Researcher: The target is an HTH tetR-type domain-containing protein from Actinomycetaceae: MRDIIRRIAEEEFIANGYDGITTRHIAARANCDPAMVNYYFDSKQRFRSYVHSSIIPDITDFIHQHVCGTDAPPLSPATRTAIAREIECVMSTLYGVATMRYIVQLEPLASMSEQALIDEFAPIAQRRLDTVVELVRSPRSR

The starting nanobody, numbered sequentially along its chain, is: EVQLVESGGGVVQPGGSLRLSCVASRIDFSRSMMAWYRQTPGNQRDWLATISSIGFTFYADSVKGRFTVSRDNAKNTVYLQMNSLRPEDTALYYCRDYRNDYWGQGTLVTVSS

Modeller: All structures and binding effects here are predictions from computer-built interfaces, not measurements.

Researcher: The first design makes S32A in the binder's CDR1 and T57R in CDR2. Neither original residue touches the target consistently. What happens?

Modeller: The pair is predicted to be tolerated, with no clear gain, so the starting design remains our reference, the one to build on and beat. A32 still has no steady contact. R57 forms a salt bridge with target D3, showing that an added contact need not bring a net benefit.

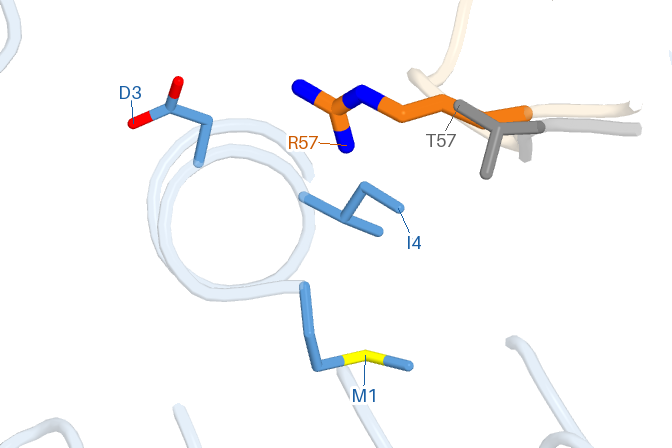
T57R near target M1, D3 and I4, with the old side chain gray, the new one orange and target residues blue. These views use one predicted model apiece and draw its polar contacts as dashes; the text goes by what most predictions agree on, which may be fewer bonds.

Researcher: What about S53P with F56Y in CDR2? S53 hydrogen-bonds to target Y50 and has a backbone hydrogen bond with R7, while F56 lies against target I4, I59, V90 and L129.

Modeller: Computed binding goes down sharply, and no reliable pose emerges. Proline removes a hydroxyl and constrains the loop, while tyrosine brings a hydroxyl into nonpolar surroundings. Either could be responsible.

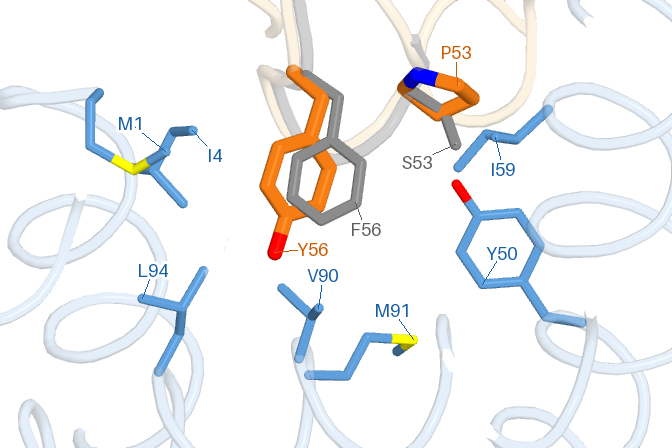
F56Y and S53P overlaid on the reference pose, near target I4, Y50, I59 and V90.

Researcher: Next come M33F in CDR1 and Y98T in CDR3. M33 touches target D58, I59 and F62; Y98 rests on target F62 and H66 and hydrogen-bonds to Q65.

Modeller: This design ranks far worse and cannot be placed with confidence. Both mutations alter the packing around target F62, one adding a rigid ring and the other removing one, but their effects cannot be separated.

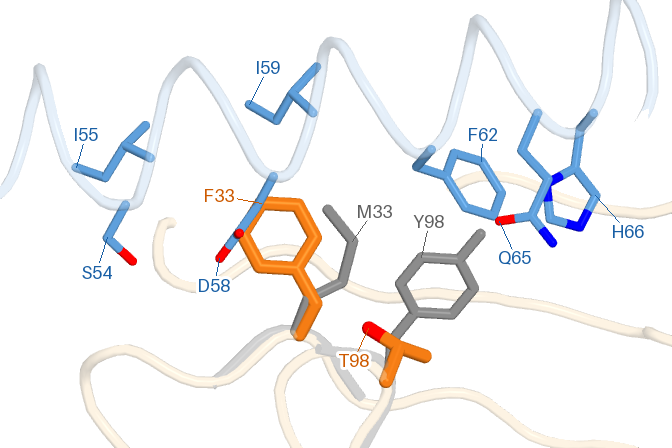
M33F and Y98T on the reference pose, with target D58, I59, F62, Q65 and H66.

Researcher: Binder S52, in CDR2, sits against target I59. How does S52N fare?

Modeller: The modelled interface deteriorates, and the binder's position becomes uncertain. A short polar amide may be a poor partner for isoleucine, whose side chain offers no hydrogen bonds.

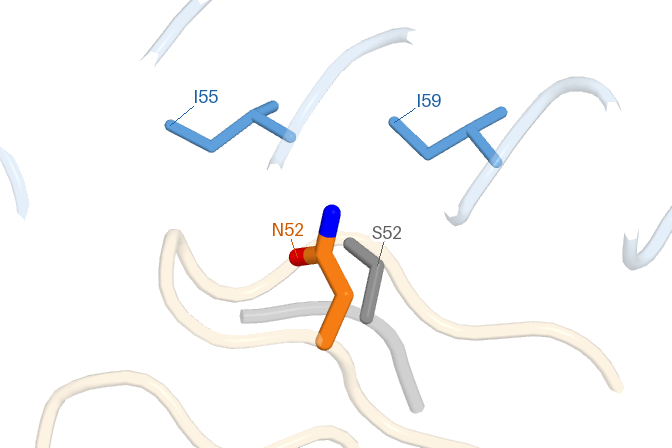
S52N beside target I55 and I59.

Researcher: And S53F with R99K? S53 has its hydrogen bonds to target R7 and Y50, and R99 in CDR3 forms a salt bridge with target D58.

Modeller: Together they are predicted to be very damaging, leaving no trustworthy pose. Phenylalanine cannot replace serine's hydroxyl, and lysine keeps the charge but lacks arginine's hydrogen-bonding geometry. Either loss might matter.

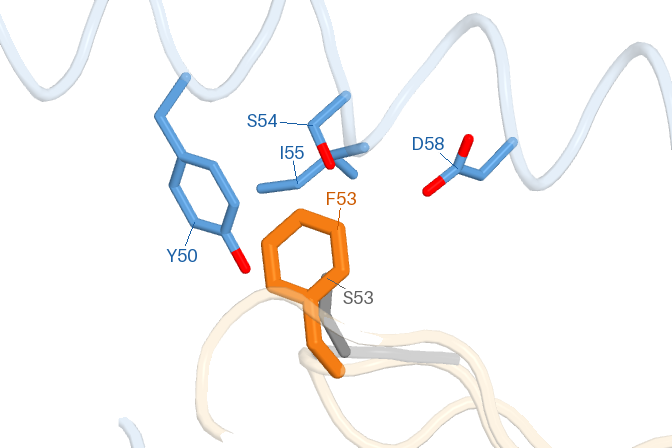
S53F superimposed on the reference pose, near target Y50, S54, I55 and D58.

Researcher: What if S52G removes the side chain that meets target I59?

Modeller: Computed binding goes down a long way, with no dependable placement. Glycine offers less to pack with and may also loosen the loop.

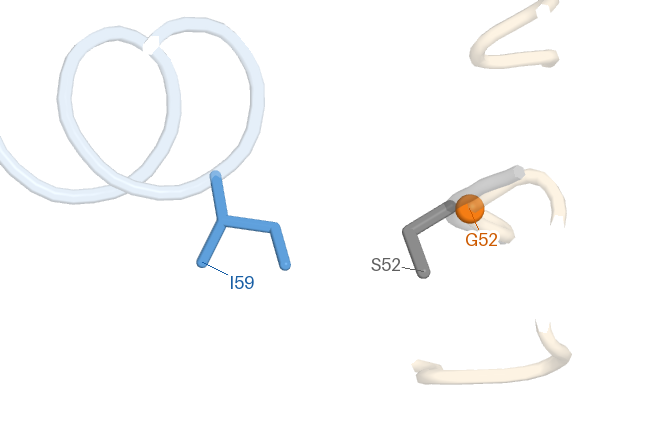
S52G on the reference pose, next to target I59.

Researcher: S52M instead offers target I59 a longer, nonpolar neighbor in place of serine.

Modeller: That ranks far worse too. There are no reliable contacts to explain why, but hydrophobicity alone does not seem to satisfy this position.

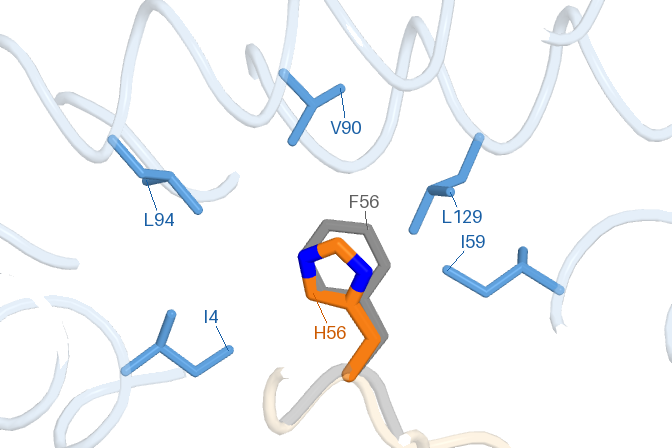
S52M with target D58, I59 and F62.

Researcher: How about F56H, changing the ring that touches target I4, I59, V90 and L129?

Modeller: The modelled interface deteriorates severely, and the pose is unresolved. Histidine is much more polar than phenylalanine, so this single mutation suggests that the patch needs a hydrophobic partner more than it needs a ring.

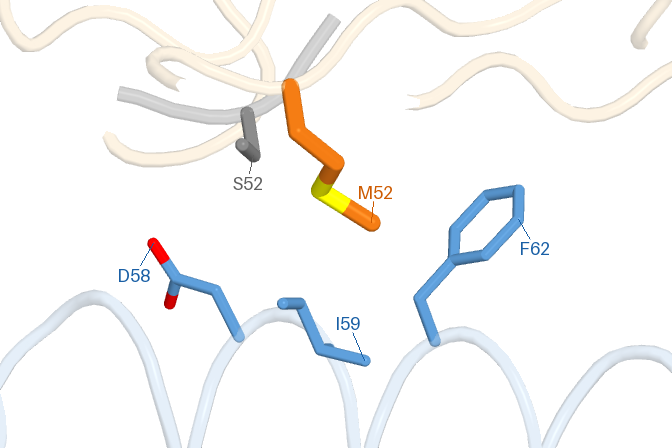
F56H overlaid on the reference pose, among target I4, I59, V90, L94 and L129.

Researcher: Suppose S52E and S53E replace both serines, the first touching target I59 and the second bonded to target R7 and Y50.

Modeller: That is predicted to be highly damaging, and no convincing complex results. Two negative charges may repel each other and nearby target D58, and would be costly to bury against isoleucine.

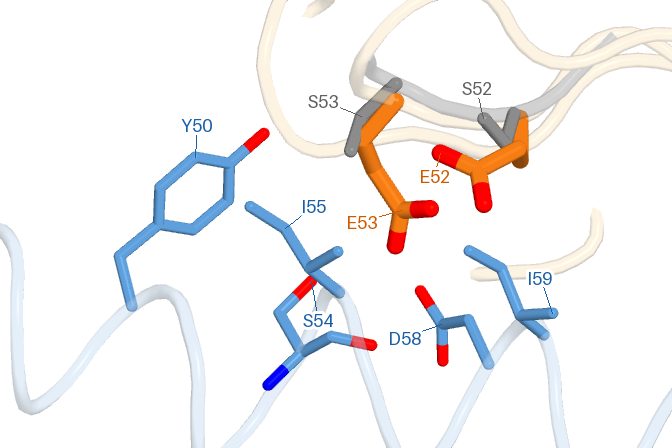
S52E and S53E on the reference pose, near target Y50, S54, I55, D58 and I59.

Researcher: Binder D101 in CDR3 has no lasting contact with the target. What does D101N do?

Modeller: Computed binding is essentially unchanged, and the mutation is not kept. Asparagine finds no regular partner either, so this charge probably matters little to the interface.

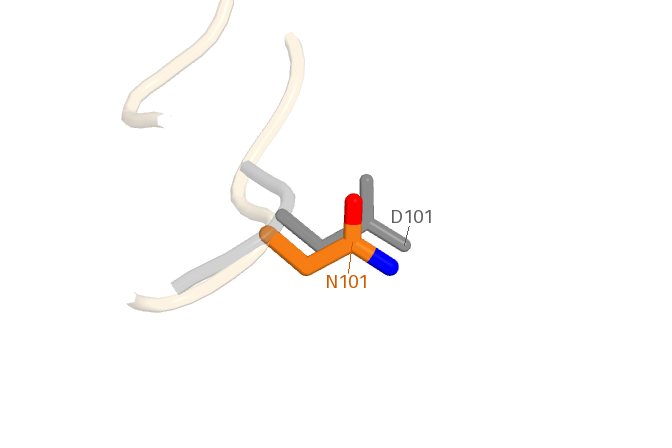
D101N, with no target residue close enough to draw.

Researcher: F58Y adds a hydroxyl to the CDR2 ring that leans on target F62 and I63.

Modeller: The design ranks far worse, without a credible pose. Since the hydroxyl is the only difference, it probably either crowds the interface or is buried without a hydrogen-bond partner.

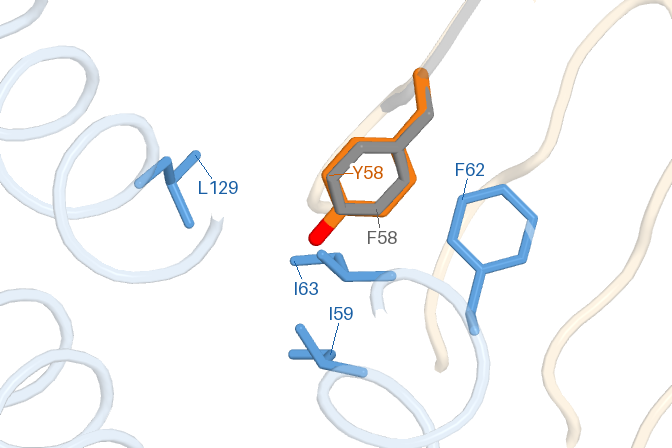
F58Y laid over the reference pose, with target I59, F62, I63 and L129.

Researcher: What about S52N combined with Y98R? The serine contacts target I59, and the tyrosine target F62, Q65 and H66.

Modeller: Computed binding goes down steeply, and the placement is again uncertain. The drop exceeds that for S52N alone, suggesting a further cost from trading the aromatic ring for a flexible, charged chain.

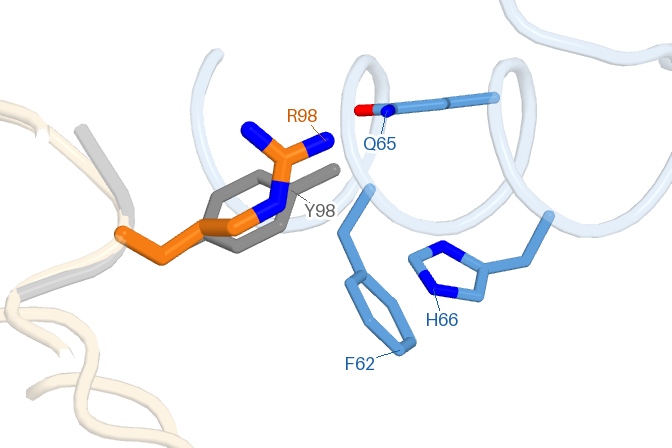
Y98R on the reference pose, beside target F62, Q65 and H66.

Researcher: M33W and F56W introduce two tryptophans. M33 lies on target D58, I59 and F62, and F56 on the nonpolar patch around target I59 and V90.

Modeller: The pair is predicted to be severely damaging, with no well-defined pose. One or both sites may lack room for such a large side chain. The starting design is still the reference.

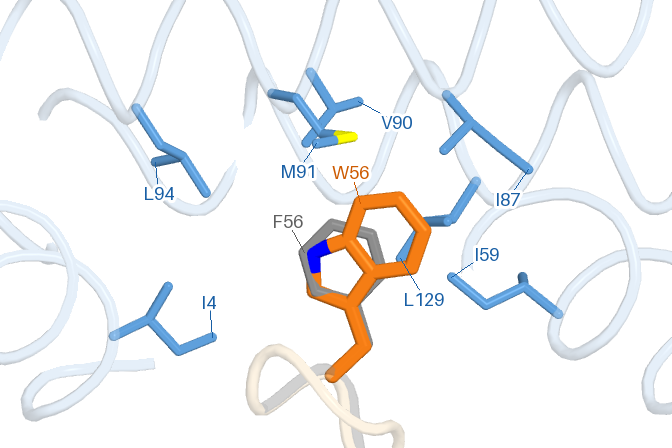
F56W overlaid on the reference pose, near target I4, I59, I87, V90 and L129.

Researcher: I54W puts tryptophan elsewhere in CDR2, where isoleucine touches target I55 and M91.

Modeller: The modelled interface improves, and this becomes the reference. W54 spreads across target R7, I8, E11, F47, Y50 and I55, so its broad ring probably covers surface that isoleucine cannot reach. The binder also shifts: its A35 meets target F62, its W47 meets target I63, and its Y37 hydrogen-bonds to target H66. Some packing is lost, including that of binder F58 against target F62.

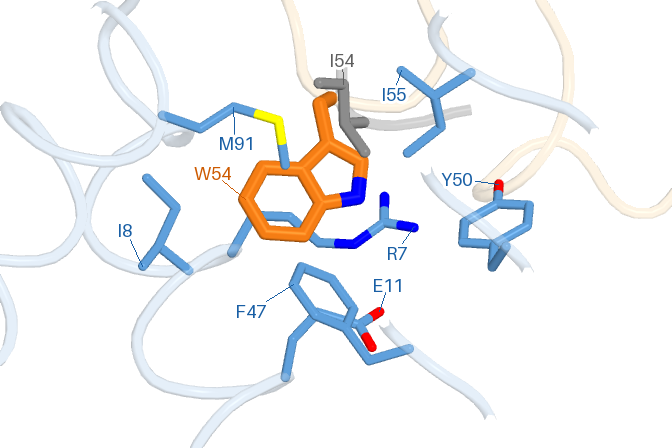
I54W with target R7, I8, E11, F47, Y50, I55 and M91.

Researcher: Keeping W54, the next design adds S52R and G55L in CDR2. S52 still touches target I59, while G55 only grazes target I4.

Modeller: Computed binding goes up, and both mutations enter the reference. R52 forms a salt bridge with target D58, hydrogen-bonds to Y50 and S54, and lies along I55, D58 and I59. Binder L55 nestles against target T93, L94, F121 and A125. The pose moves again, bringing W54 to target L94, L117 and I118, while those recent contacts of binder A35, Y37 and W47 disappear.

Unlike the earlier replacements for S52, arginine combines a long stem with a positive tip, which may suit this mixed surface. However, it arrives alongside L55 and on a changed background, so neither mutation can claim the gain alone.

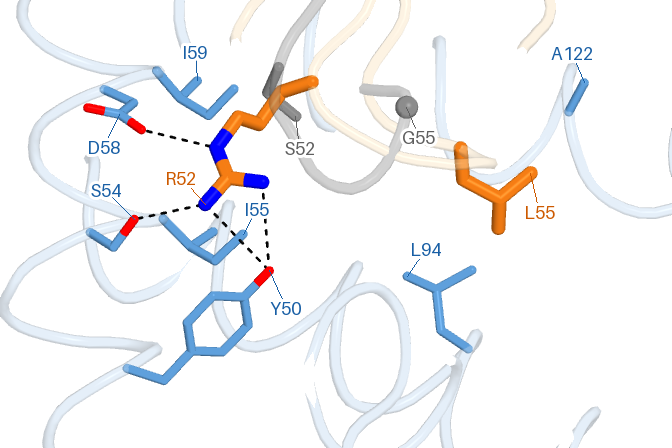
S52R and G55L near target Y50, S54, D58, I59, L94 and A122.

Researcher: Y98F removes the hydroxyl from the tyrosine that rests on target F62 and H66 and hydrogen-bonds to Q65. What follows?

Modeller: It ranks worse and is dropped. F98 touches target F62 and Q65, but the hydrogen bond and the H66 contact are gone, and binder R52 loses some packing. The hydroxyl seems useful in this pose, and gains elsewhere, including a salt bridge from R99 to target D61, do not compensate.

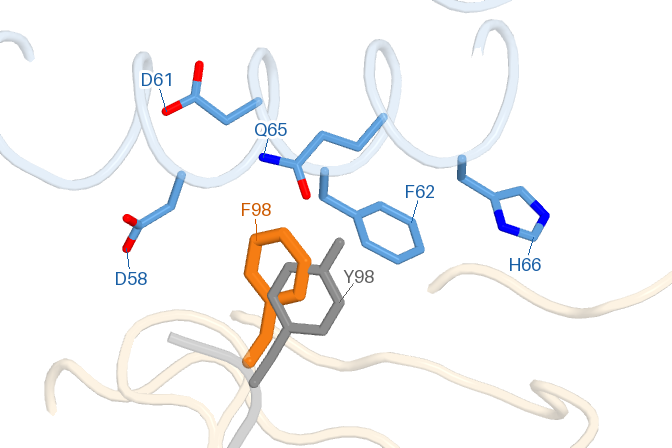
Y98F with target D58, D61, F62, Q65 and H66.

Researcher: And M33I with L55F? M33 contacts target D58, I59 and F62, and L55 contacts target T93, L94, F121 and A125.

Modeller: The modelled interface deteriorates, so the reference stands. I33 retains only target F62, while F55 touches target I8, L94 and A125, giving up T93 and F121. The binder shifts, and its R52 loses the hydrogen bond to target S54. Isoleucine's shorter reach or phenylalanine's bulk could be the cause.

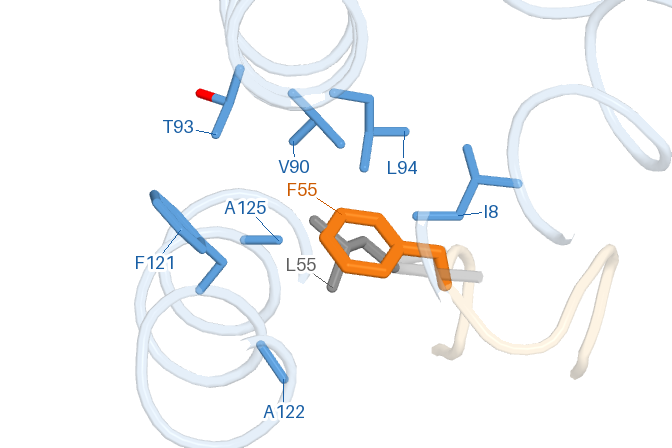
L55F among target I8, T93, L94, F121 and A125.

Researcher: What about T50V with F56L in CDR2? T50 touches target F62, and F56 now sits among target I55, I59, I87, V90, M91 and L129.

Modeller: Computed binding goes up substantially, and both mutations are kept. V50 stays against target F62, and L56 touches just target I59 and V90. In the shifted pose, binder A35 regains target F62 and binder Y37 regains target H66, although R52 loses its salt bridge to target D58 and its hydrogen bond to S54.

Valine swaps a hydroxyl for a methyl beside an aromatic ring, and leucine stays hydrophobic while perhaps letting the binder settle differently. The local contacts alone do not explain so large a gain, and neither mutation is isolated.

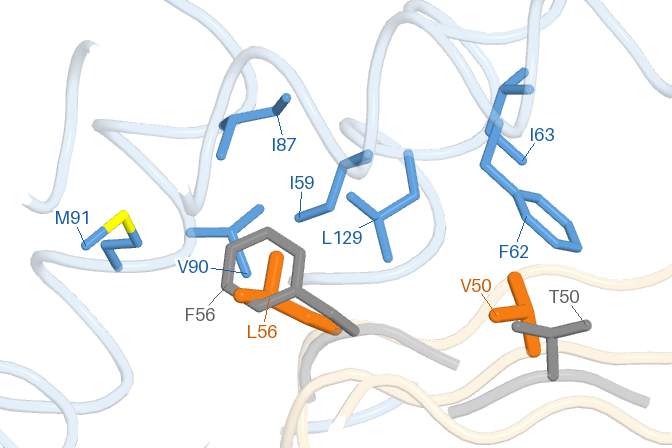
F56L and T50V with target I59, F62, I63, V90 and L129.

Researcher: Which design comes out best overall?

Modeller: The one carrying T50V, S52R, I54W, G55L and F56L. It ranks far better than the start and has a confidently predicted interface: EVQLVESGGGVVQPGGSLRLSCVASRIDFSRSMMAWYRQTPGNQRDWLAVIRSWLLTFYADSVKGRFTVSRDNAKNTVYLQMNSLRPEDTALYYCRDYRNDYWGQGTLVTVSS

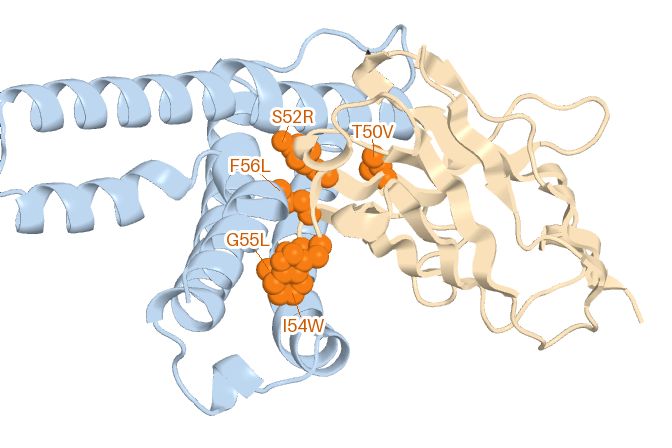
The whole final complex, with the target pale blue, the binder pale orange and side chains that differ from the start as orange spheres.

Researcher: What does this target want from a binder?

Modeller: The predictions favor broad hydrophobic coverage of its helices, largely from CDR2. That means a large aromatic at binder position 54 against target V97, L117, I118 and F121; leucine at 55 against target L94, F121 and A125; and leucine at 56 against target I59 and V90. Phenylalanine at 58 covers target I59, I63, L129, V132 and V133. Target F62 is another focus, surrounded by binder M33, A35, W47, V50 and Y98, which supply nonpolar or aromatic surfaces.

Polar contacts complete the modelled interface. Binder R31 and R52 hydrogen-bond to target Y50, binder Y37 to target H66, and binder T57 to target Q126. Binder R99, D61 and K64 form salt bridges with target D58, R137 and D130, respectively.

The predictions disfavor added polarity at binder positions 56 and 58, removal of the Y98 hydroxyl, and asparagine, glycine or methionine at 52, at least on the backgrounds tried. Replacing M33 or S53, including with an acidic pair at 52 and 53, also looks risky, though that evidence comes only from combined mutations.